A minibinder against bacterial arsenate reductase

The binder covered a surface of arsenate reductase where several loops meet short stretches of helix. The patch was largely polar, lined with asparagines, threonines, arginines and exposed backbone groups. Every gain, loss and unchanged result described here, like every structure, was estimated by computation and not measured.

Target sequence: MTLYGIKNCDTVKKSRAWFAGRGIEMPFHDLRSDGLEADVVRCWLAAVGAARLVNRSGTTWRALTPAQQAITDEDALVPLLLAQPTLIRRPVVRIGDTSTVGFVPDTWVGLLEAGA

Starting binder, 72 residues: SAELYARVVEAAAYFDGEAEKRFDRADIYWHEGRYRDALRVLRRLLREVEDPEQREGVRLFIRLAELALAAQ

Here is the predicted structure of the unmutated complex.
Amino acid sequence: MTLYGIKNCDTVKKSRAWFAGRGIEMPFHDLRSDGLEADVVRCWLAAVGAARLVNRSGTTWRALTPAQQAITDEDALVPLLLAQPTLIRRPVVRIGDTSTVGFVPDTWVGLLEAGA
Amino acid sequence: SAELYARVVEAAAYFDGEAEKRFDRADIYWHEGRYRDALRVLRRLLREVEDPEQREGVRLFIRLAELALAAQ
């Protein structure tokens, strides 16, 4: 199990506290300081889709070029997300072979119970 | 300036959730030339955020908006 995000973000902190409050050890991976591999991003795109994974609202998205904003091909999204990991919606949580995006405690309960 | 704004964009990385929405609203105001509105949002946000990196990002954007307002 791994939780991916940016350490300072409120939703990431809230999610980490949720697992810790249940006595669940959840390794944390910081998207900026711990690196990010193309195969991991491809796995997320396949699991949750670009619409859920990519934050198309906010300052980081608005700062992209029109050409970057027009990218819809998932293979072309991978290098963009590797170069700009702040575009990735946070947290991404992997439990077993399932990945989730955002603060979704009801989904996490179901996944943890299925794995027990 | 373009250099200062680039640093503001980098600072956006430290926000998600409601704080991100407020930071983004200030960015929208800034792009519209509504610098007083951007400052109002950012000063309120500065009172609410405790994280040092988040606070530095908000202060940076405040400085950018103040410089833009003074140049009008």
């Amino acid at each position: 199990m791994t939780l991916y995000g940016i350490k300072n973000c409120d939703t990431v902190k809230k999610s980490r506290a949720w697992f810790a409050g249940r006595g669940i050890e959840m390794p944390f991976h910081d998207l900026r300081s711990d690196g990010l591999e193309a195969d991991v991003v491809r796995c997320w795109l396949a699991a949750v889709g670009a619409a859920r994974l990519v934050n198309r609202s906010g300052t980081t998205w608005r700062a992209l070029t029109p050409a970057q904003q027009a990218i819809t091909d998932e293979d072309a999204l991978v290098p963009l997300l590797l170069a700009q990991p702040t575009l990735i919606r946070r947290p991404v949580v992997r439990i077993g072979d399932t990945s989730t995006v955002g603060f979704v405690p009801d989904t996490w309960v179901g996944l943890l119970e299925a794995g027990a | 300036s373009a250099e200062l704004y680039a640093r503001v964009v980098e600072a956006a990385a430290y926000f998600d959730g409601e704080a991100e929405k407020r930071f983004d609203r200030a960015d929208i105001y800034w792009h519209e030339g509504r610098y007083r509105d951007a400052l109002r949002v950012l000063r309120r946000l500065l009172r609410e955020v405790e994280d040092p990196e988040q606070r530095e990002g908000v202060r940076l954007f405040i400085r950018l908006a103040e410089l833009a307002l003074a140049a009008q």

At the outset, the binder's first helix lay against the target's Ile6, Asn8, Arg32, Thr59, Ala63 and Thr86. The following loop met target residues Cys9 to Val12 and Arg90, and the second helix ran past the target's Asn55, Gly58, Thr59 and Arg62. Binder residues around the start of the fourth helix gathered at the target's Asn8.

The first mutant, Ala13 to Asp in the binder's first helix, was predicted to bind far more weakly. Alanine had rested against the target's Arg32 and Thr86, whereas the mutant could not be placed reliably on the target. The site may have had little room for a larger, charged group.

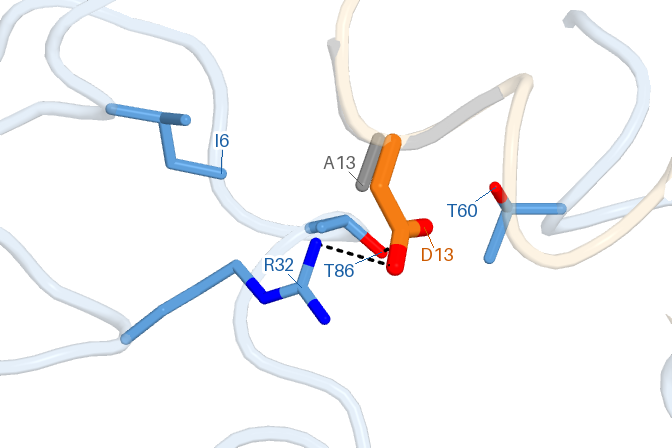
Ala13 to Asp, with the old side chain in gray, the new one in orange and target residues Ile6, Arg32, Thr60 and Thr86 in blue. Dashes in these pictures mark polar contacts in a single prediction; the text goes by what most predictions agree on, which may be fewer bonds.

Glu10 to Asp, in the same helix, was predicted to be harmless but no improvement. A glancing contact with the target's Arg32 became a backbone hydrogen bond, while the binder's Asp27 stopped packing against the target's Arg62. The starting design was retained.

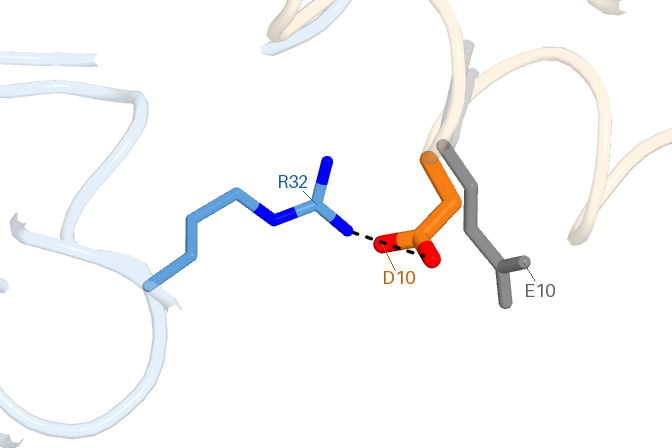
Glu10 to Asp beside the target's Arg32.

Ala19 to Lys, in the second helix, was predicted to stabilize the complex. Alanine had scarcely reached the target's Asp10, but lysine formed a salt bridge with it, and the binder's Asp16 no longer sat close to that like charge. A positive group probably relieved this acidic spot. The mutant became the best design so far.

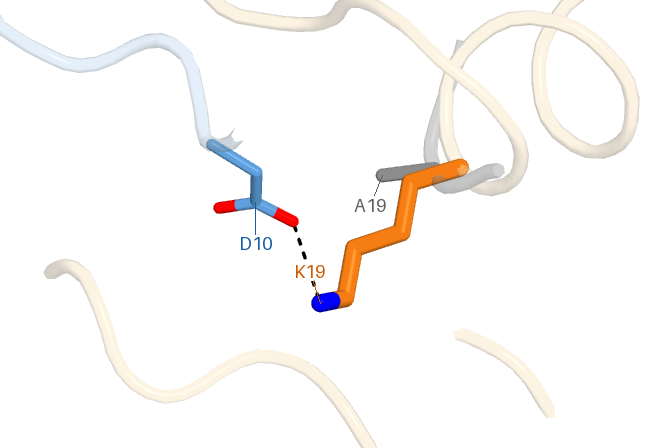
Ala19 to Lys beside the target's Asp10.

On that background, Asp24 to Tyr in the second helix was predicted to be harmful and was dropped. Aspartate had hydrogen-bonded to the backbone of the target's Thr59 and paired with its Arg62. Tyrosine lay against the target's Ser57, Gly58 and Arg62 but made neither polar link, suggesting that bulk could not replace well-aimed bonds.

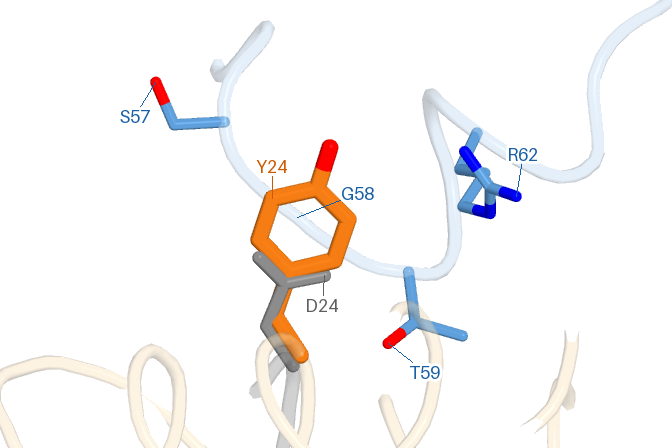
Asp24 to Tyr with target residues Ser57, Gly58, Thr59 and Arg62.

With His31 to Arg, farther along that helix, the binder was predicted to bind more tightly. Histidine had simply leaned on the target's Arg62. Arginine kept that contact and hydrogen-bonded to its backbone, and the binder's Asp24 gained a backbone hydrogen bond with the same residue. These bonds apparently outweighed the approach of two positive charges, and Arg31 was carried forward with Lys19.

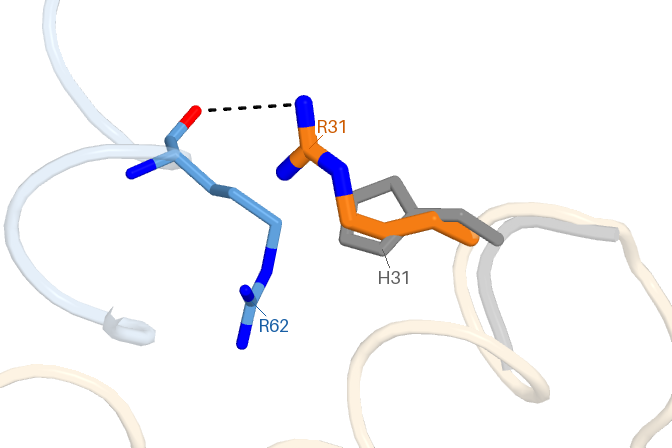
His31 to Arg beside the target's Arg62.

Phe15 to Tyr, in the loop after the first helix, was predicted to destabilize the complex relative to the best design so far. A backbone hydrogen bond with the target's Arg90 faded to a marginal contact. The added hydroxyl may have shifted the loop, and phenylalanine was kept.

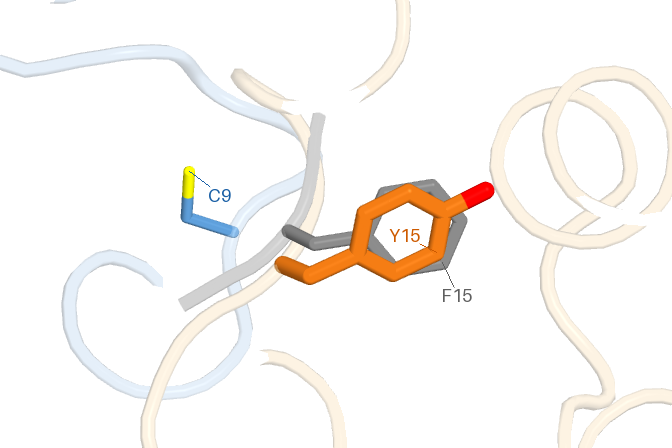
Phe15 to Tyr near the target's Cys9.

Shortening Ile28 to Val in the second helix was predicted to be neutral. Either side chain packed against the target's Arg62, so the extra carbon seemed to matter little, although the binder's Phe23 lost contact with the target's Thr59. Isoleucine stayed.

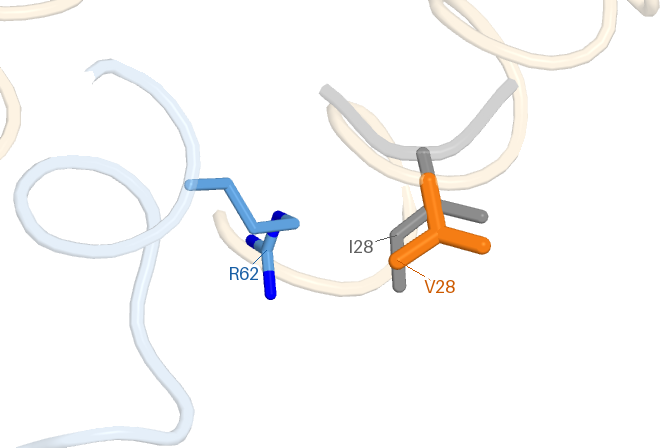
Ile28 to Val beside the target's Arg62.

The loop mutation Asp16 to Asn was predicted to be very harmful and was discarded. Aspartate had nestled against the target's Cys9, Asp10 and Thr11, accepting hydrogen bonds from the backbone of the latter two. Asparagine still touched and bonded to Thr11 but lost the backbone bonds. These target residues lie at the start of a helix, where free backbone NH groups favor an anion, which probably explains why a neutral amide of similar size was a poor substitute.

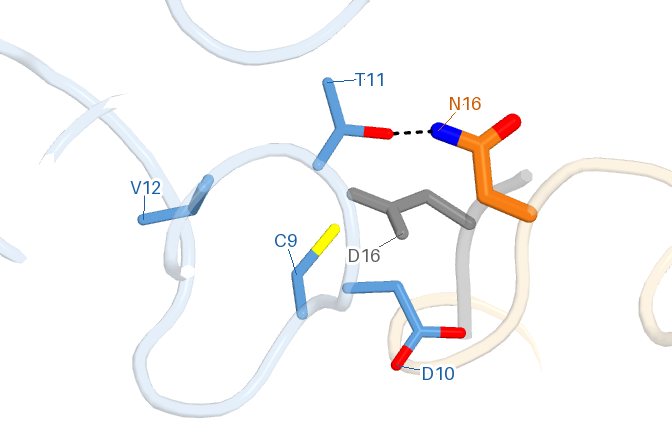
Asp16 to Asn with target residues Cys9, Asp10, Thr11 and Val12.

Weaker binding was predicted for Gln54 to Leu, in the fourth helix, and it was not kept. Glutamine had hydrogen-bonded to the backbone of the target's Asn8, which a leucine side chain cannot do. The binder's Asp51 also lost its bond to Asn8, so these polar contacts may have supported one another.

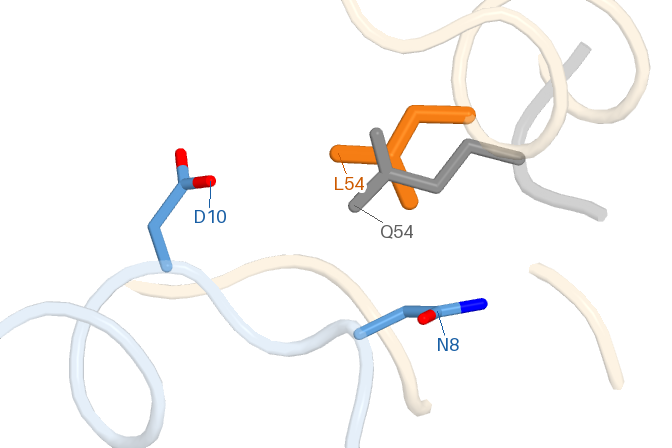
Gln54 to Leu with the target's Asn8 and Asp10.

Ala13 to Thr together with Arg31 to Tyr was predicted to destabilize the complex greatly. The old residues had touched the target's Arg32 and Thr86, and its Arg62, respectively. The mutant had no dependable binding arrangement, so the damage could not be traced to either mutation, and both were dropped.

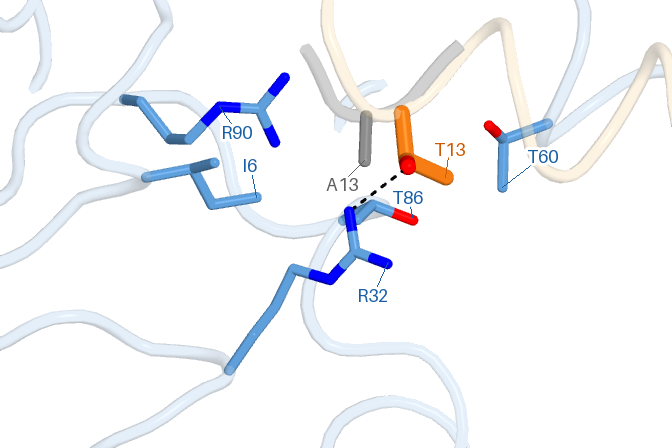
Ala13 to Thr with target residues Ile6, Arg32, Thr60, Thr86 and Arg90.

Ala13 to Asp, tried again with Lys19 and Arg31 present, was once more predicted to be very harmful. This time aspartate formed a salt bridge with the target's Arg32 and a hydrogen bond with its Thr86. Those favorable-looking contacts did not explain the result, though stripping water from a carboxylate may have cost more than they repaid. Alanine remained.

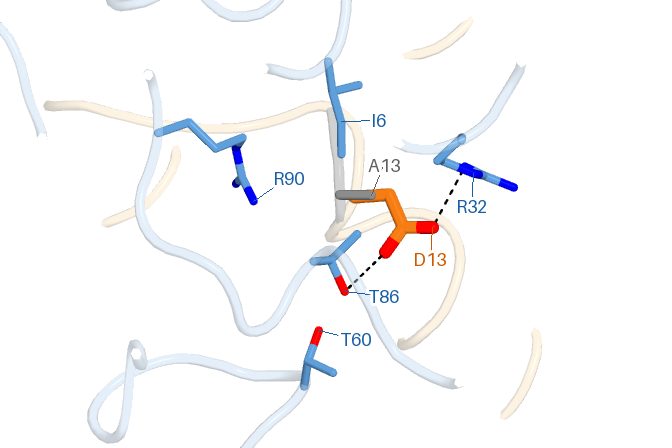
Ala13 to Asp among the target's Ile6, Arg32, Thr60, Thr86 and Arg90.

A mutant combining Ala13 to Val and Tyr14 to Lys, at the end of the first helix, was predicted to bind far more weakly and was set aside. Tyrosine had covered the target's Ile6 and Asn8, next to the alanine's site. No reliable placement emerged to show whether the branched valine, the new charge or both were responsible.

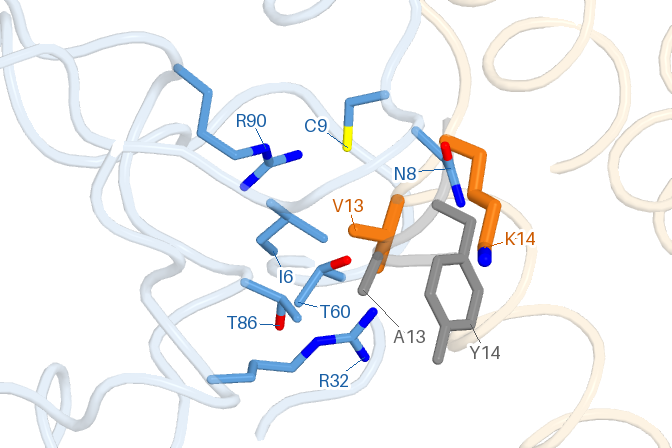
Ala13 to Val and Tyr14 to Lys with target residues including Ile6, Asn8, Arg32 and Thr86.

Tyr14 to Ala together with Asp24 to Asn was predicted to stabilize the complex greatly. Alanine kept contact with the target's Asn8 but not its Ile6, and the binder's Glu53 gained a salt bridge with the target's Arg32. Asparagine gave up the salt bridge to the target's Arg62 but hydrogen-bonded to it, kept the bonds to its Thr59 and added one to the backbone of its Ser57. An amide can donate as well as accept hydrogen bonds, which may have suited this exposed backbone, although neither mutation was tested alone. Both entered the best design so far.

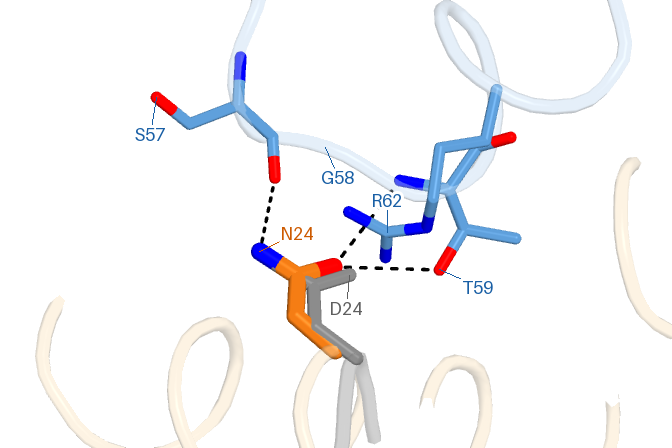
Asp24 to Asn with target residues Ser57, Gly58, Thr59 and Arg62.

Against this design, Ala13 to Ile with Asp16 to Gly was predicted to be very harmful. Isoleucine reached the target's Ile6 as well as its Thr86, but glycine reduced the aspartate's network across target residues Cys9 to Val12 to a backbone bond with Asp10. Both crowding at position 13 and loss of the carboxylate could have contributed, and neither mutation was kept.

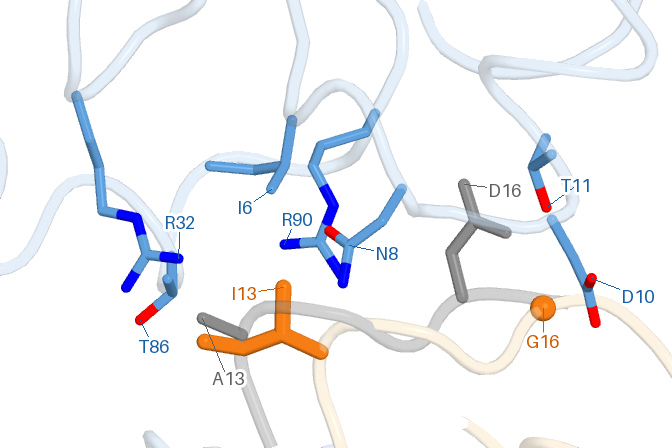
Ala13 to Ile and Asp16 to Gly with target residues including Ile6, Asp10, Thr11 and Thr86.

Glu50 to Asp, in the loop before the fourth helix, was predicted to leave binding about the same and was not adopted. Neither side chain made a lasting contact with the target.

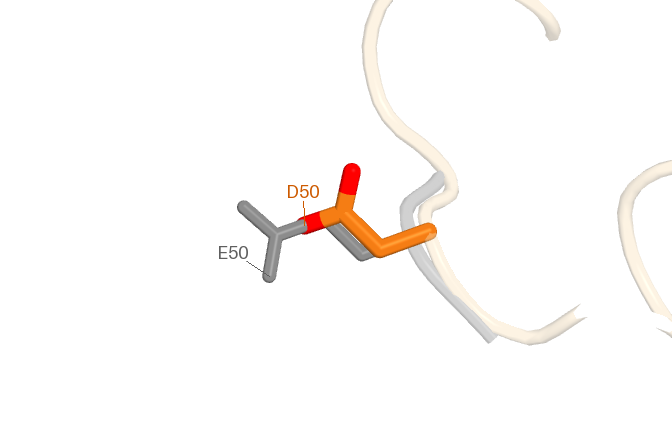
Glu50 to Asp, with no target residue near enough to be drawn.

Much weaker binding was predicted for Ala13 to Arg combined with Asp27 to Glu in the second helix, and the pair was dropped. Arginine still touched the target's Thr86, and glutamate preserved the packing on its Thr59 and the salt bridge with its Arg62. However, the binder's Asn24 lost its hydrogen bonds with Arg62, and its Ala14 came away from the target's Asn8. One or both longer side chains may have displaced these neighbors.

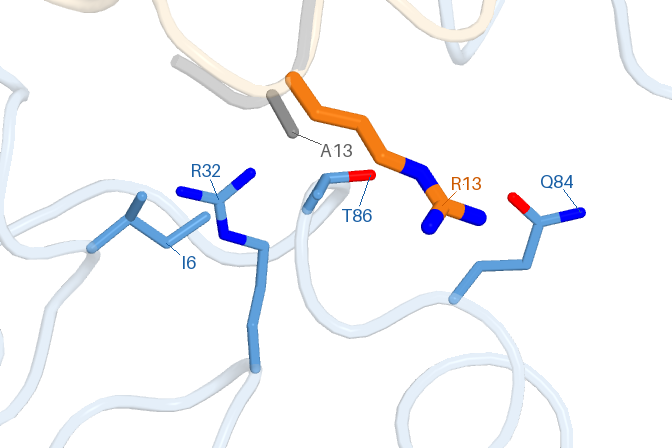
Ala13 to Arg with target residues Ile6, Arg32, Gln84 and Thr86.

Ala14 to Thr with the loop mutation Asp51 to Ser was predicted to destabilize the complex. Threonine only grazed the target's Asn8, where alanine had packed, and serine touched it without the aspartate's hydrogen bond. The binder's Glu53 also lost its bond to Asn8. A looser hold on that residue was a plausible cause, though the two mutations were not separated. Neither was retained.

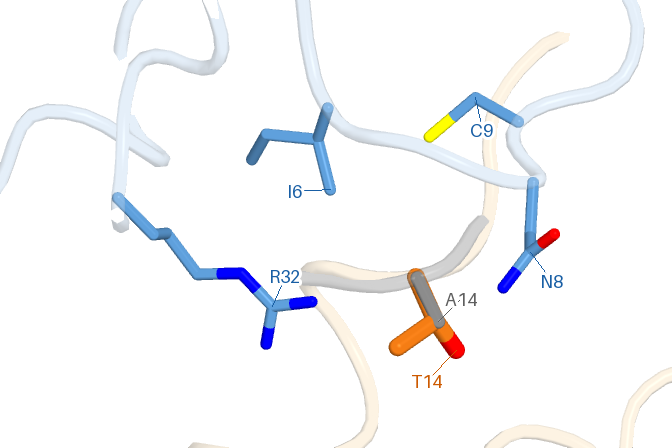
Ala14 to Thr with target residues Ile6, Asn8, Cys9 and Arg32.

The best design overall carried Tyr14 to Ala, Ala19 to Lys, Asp24 to Asn and His31 to Arg. It was predicted to bind far more tightly than the starting design, through a confidently modelled interface.

Final binder: SAELYARVVEAAAAFDGEKEKRFNRADIYWREGRYRDALRVLRRLLREVEDPEQREGVRLFIRLAELALAAQ

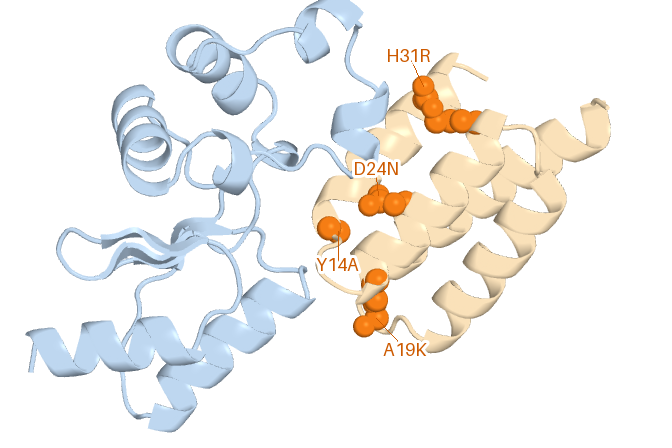
The whole final complex, with the target in pale blue, the binder in pale orange and the side chains that differ from the start as orange spheres.

For this target, the predictions favored a small residue at binder position 13 and a carboxylate at 16. Alanine at 13 fitted against the target's Thr86, and every mutant with something larger there fared far worse, though only aspartate was tested alone. Aspartate at 16 engaged the backbone of the target's Asp10 to Val12, with lysine at binder position 19 pairing with Asp10 and phenylalanine preferred to tyrosine at 15.

Along the target's Ser57 to Arg62, the favored binder offered a compact hydrogen-bonding side chain at 24, best as asparagine accompanied by alanine at 14, and an arginine at 31. It also kept Asp27 against the target's Arg62, and the polar Asp51, Glu53 and Gln54 around the target's Asn8. Conservative mutations at binder positions 10, 28 and 50 made little difference. The predictions argued against enlarging position 13, removing the charge at 16, or trading the hydrogen bonds at 24 and 54 for aromatic or aliphatic bulk.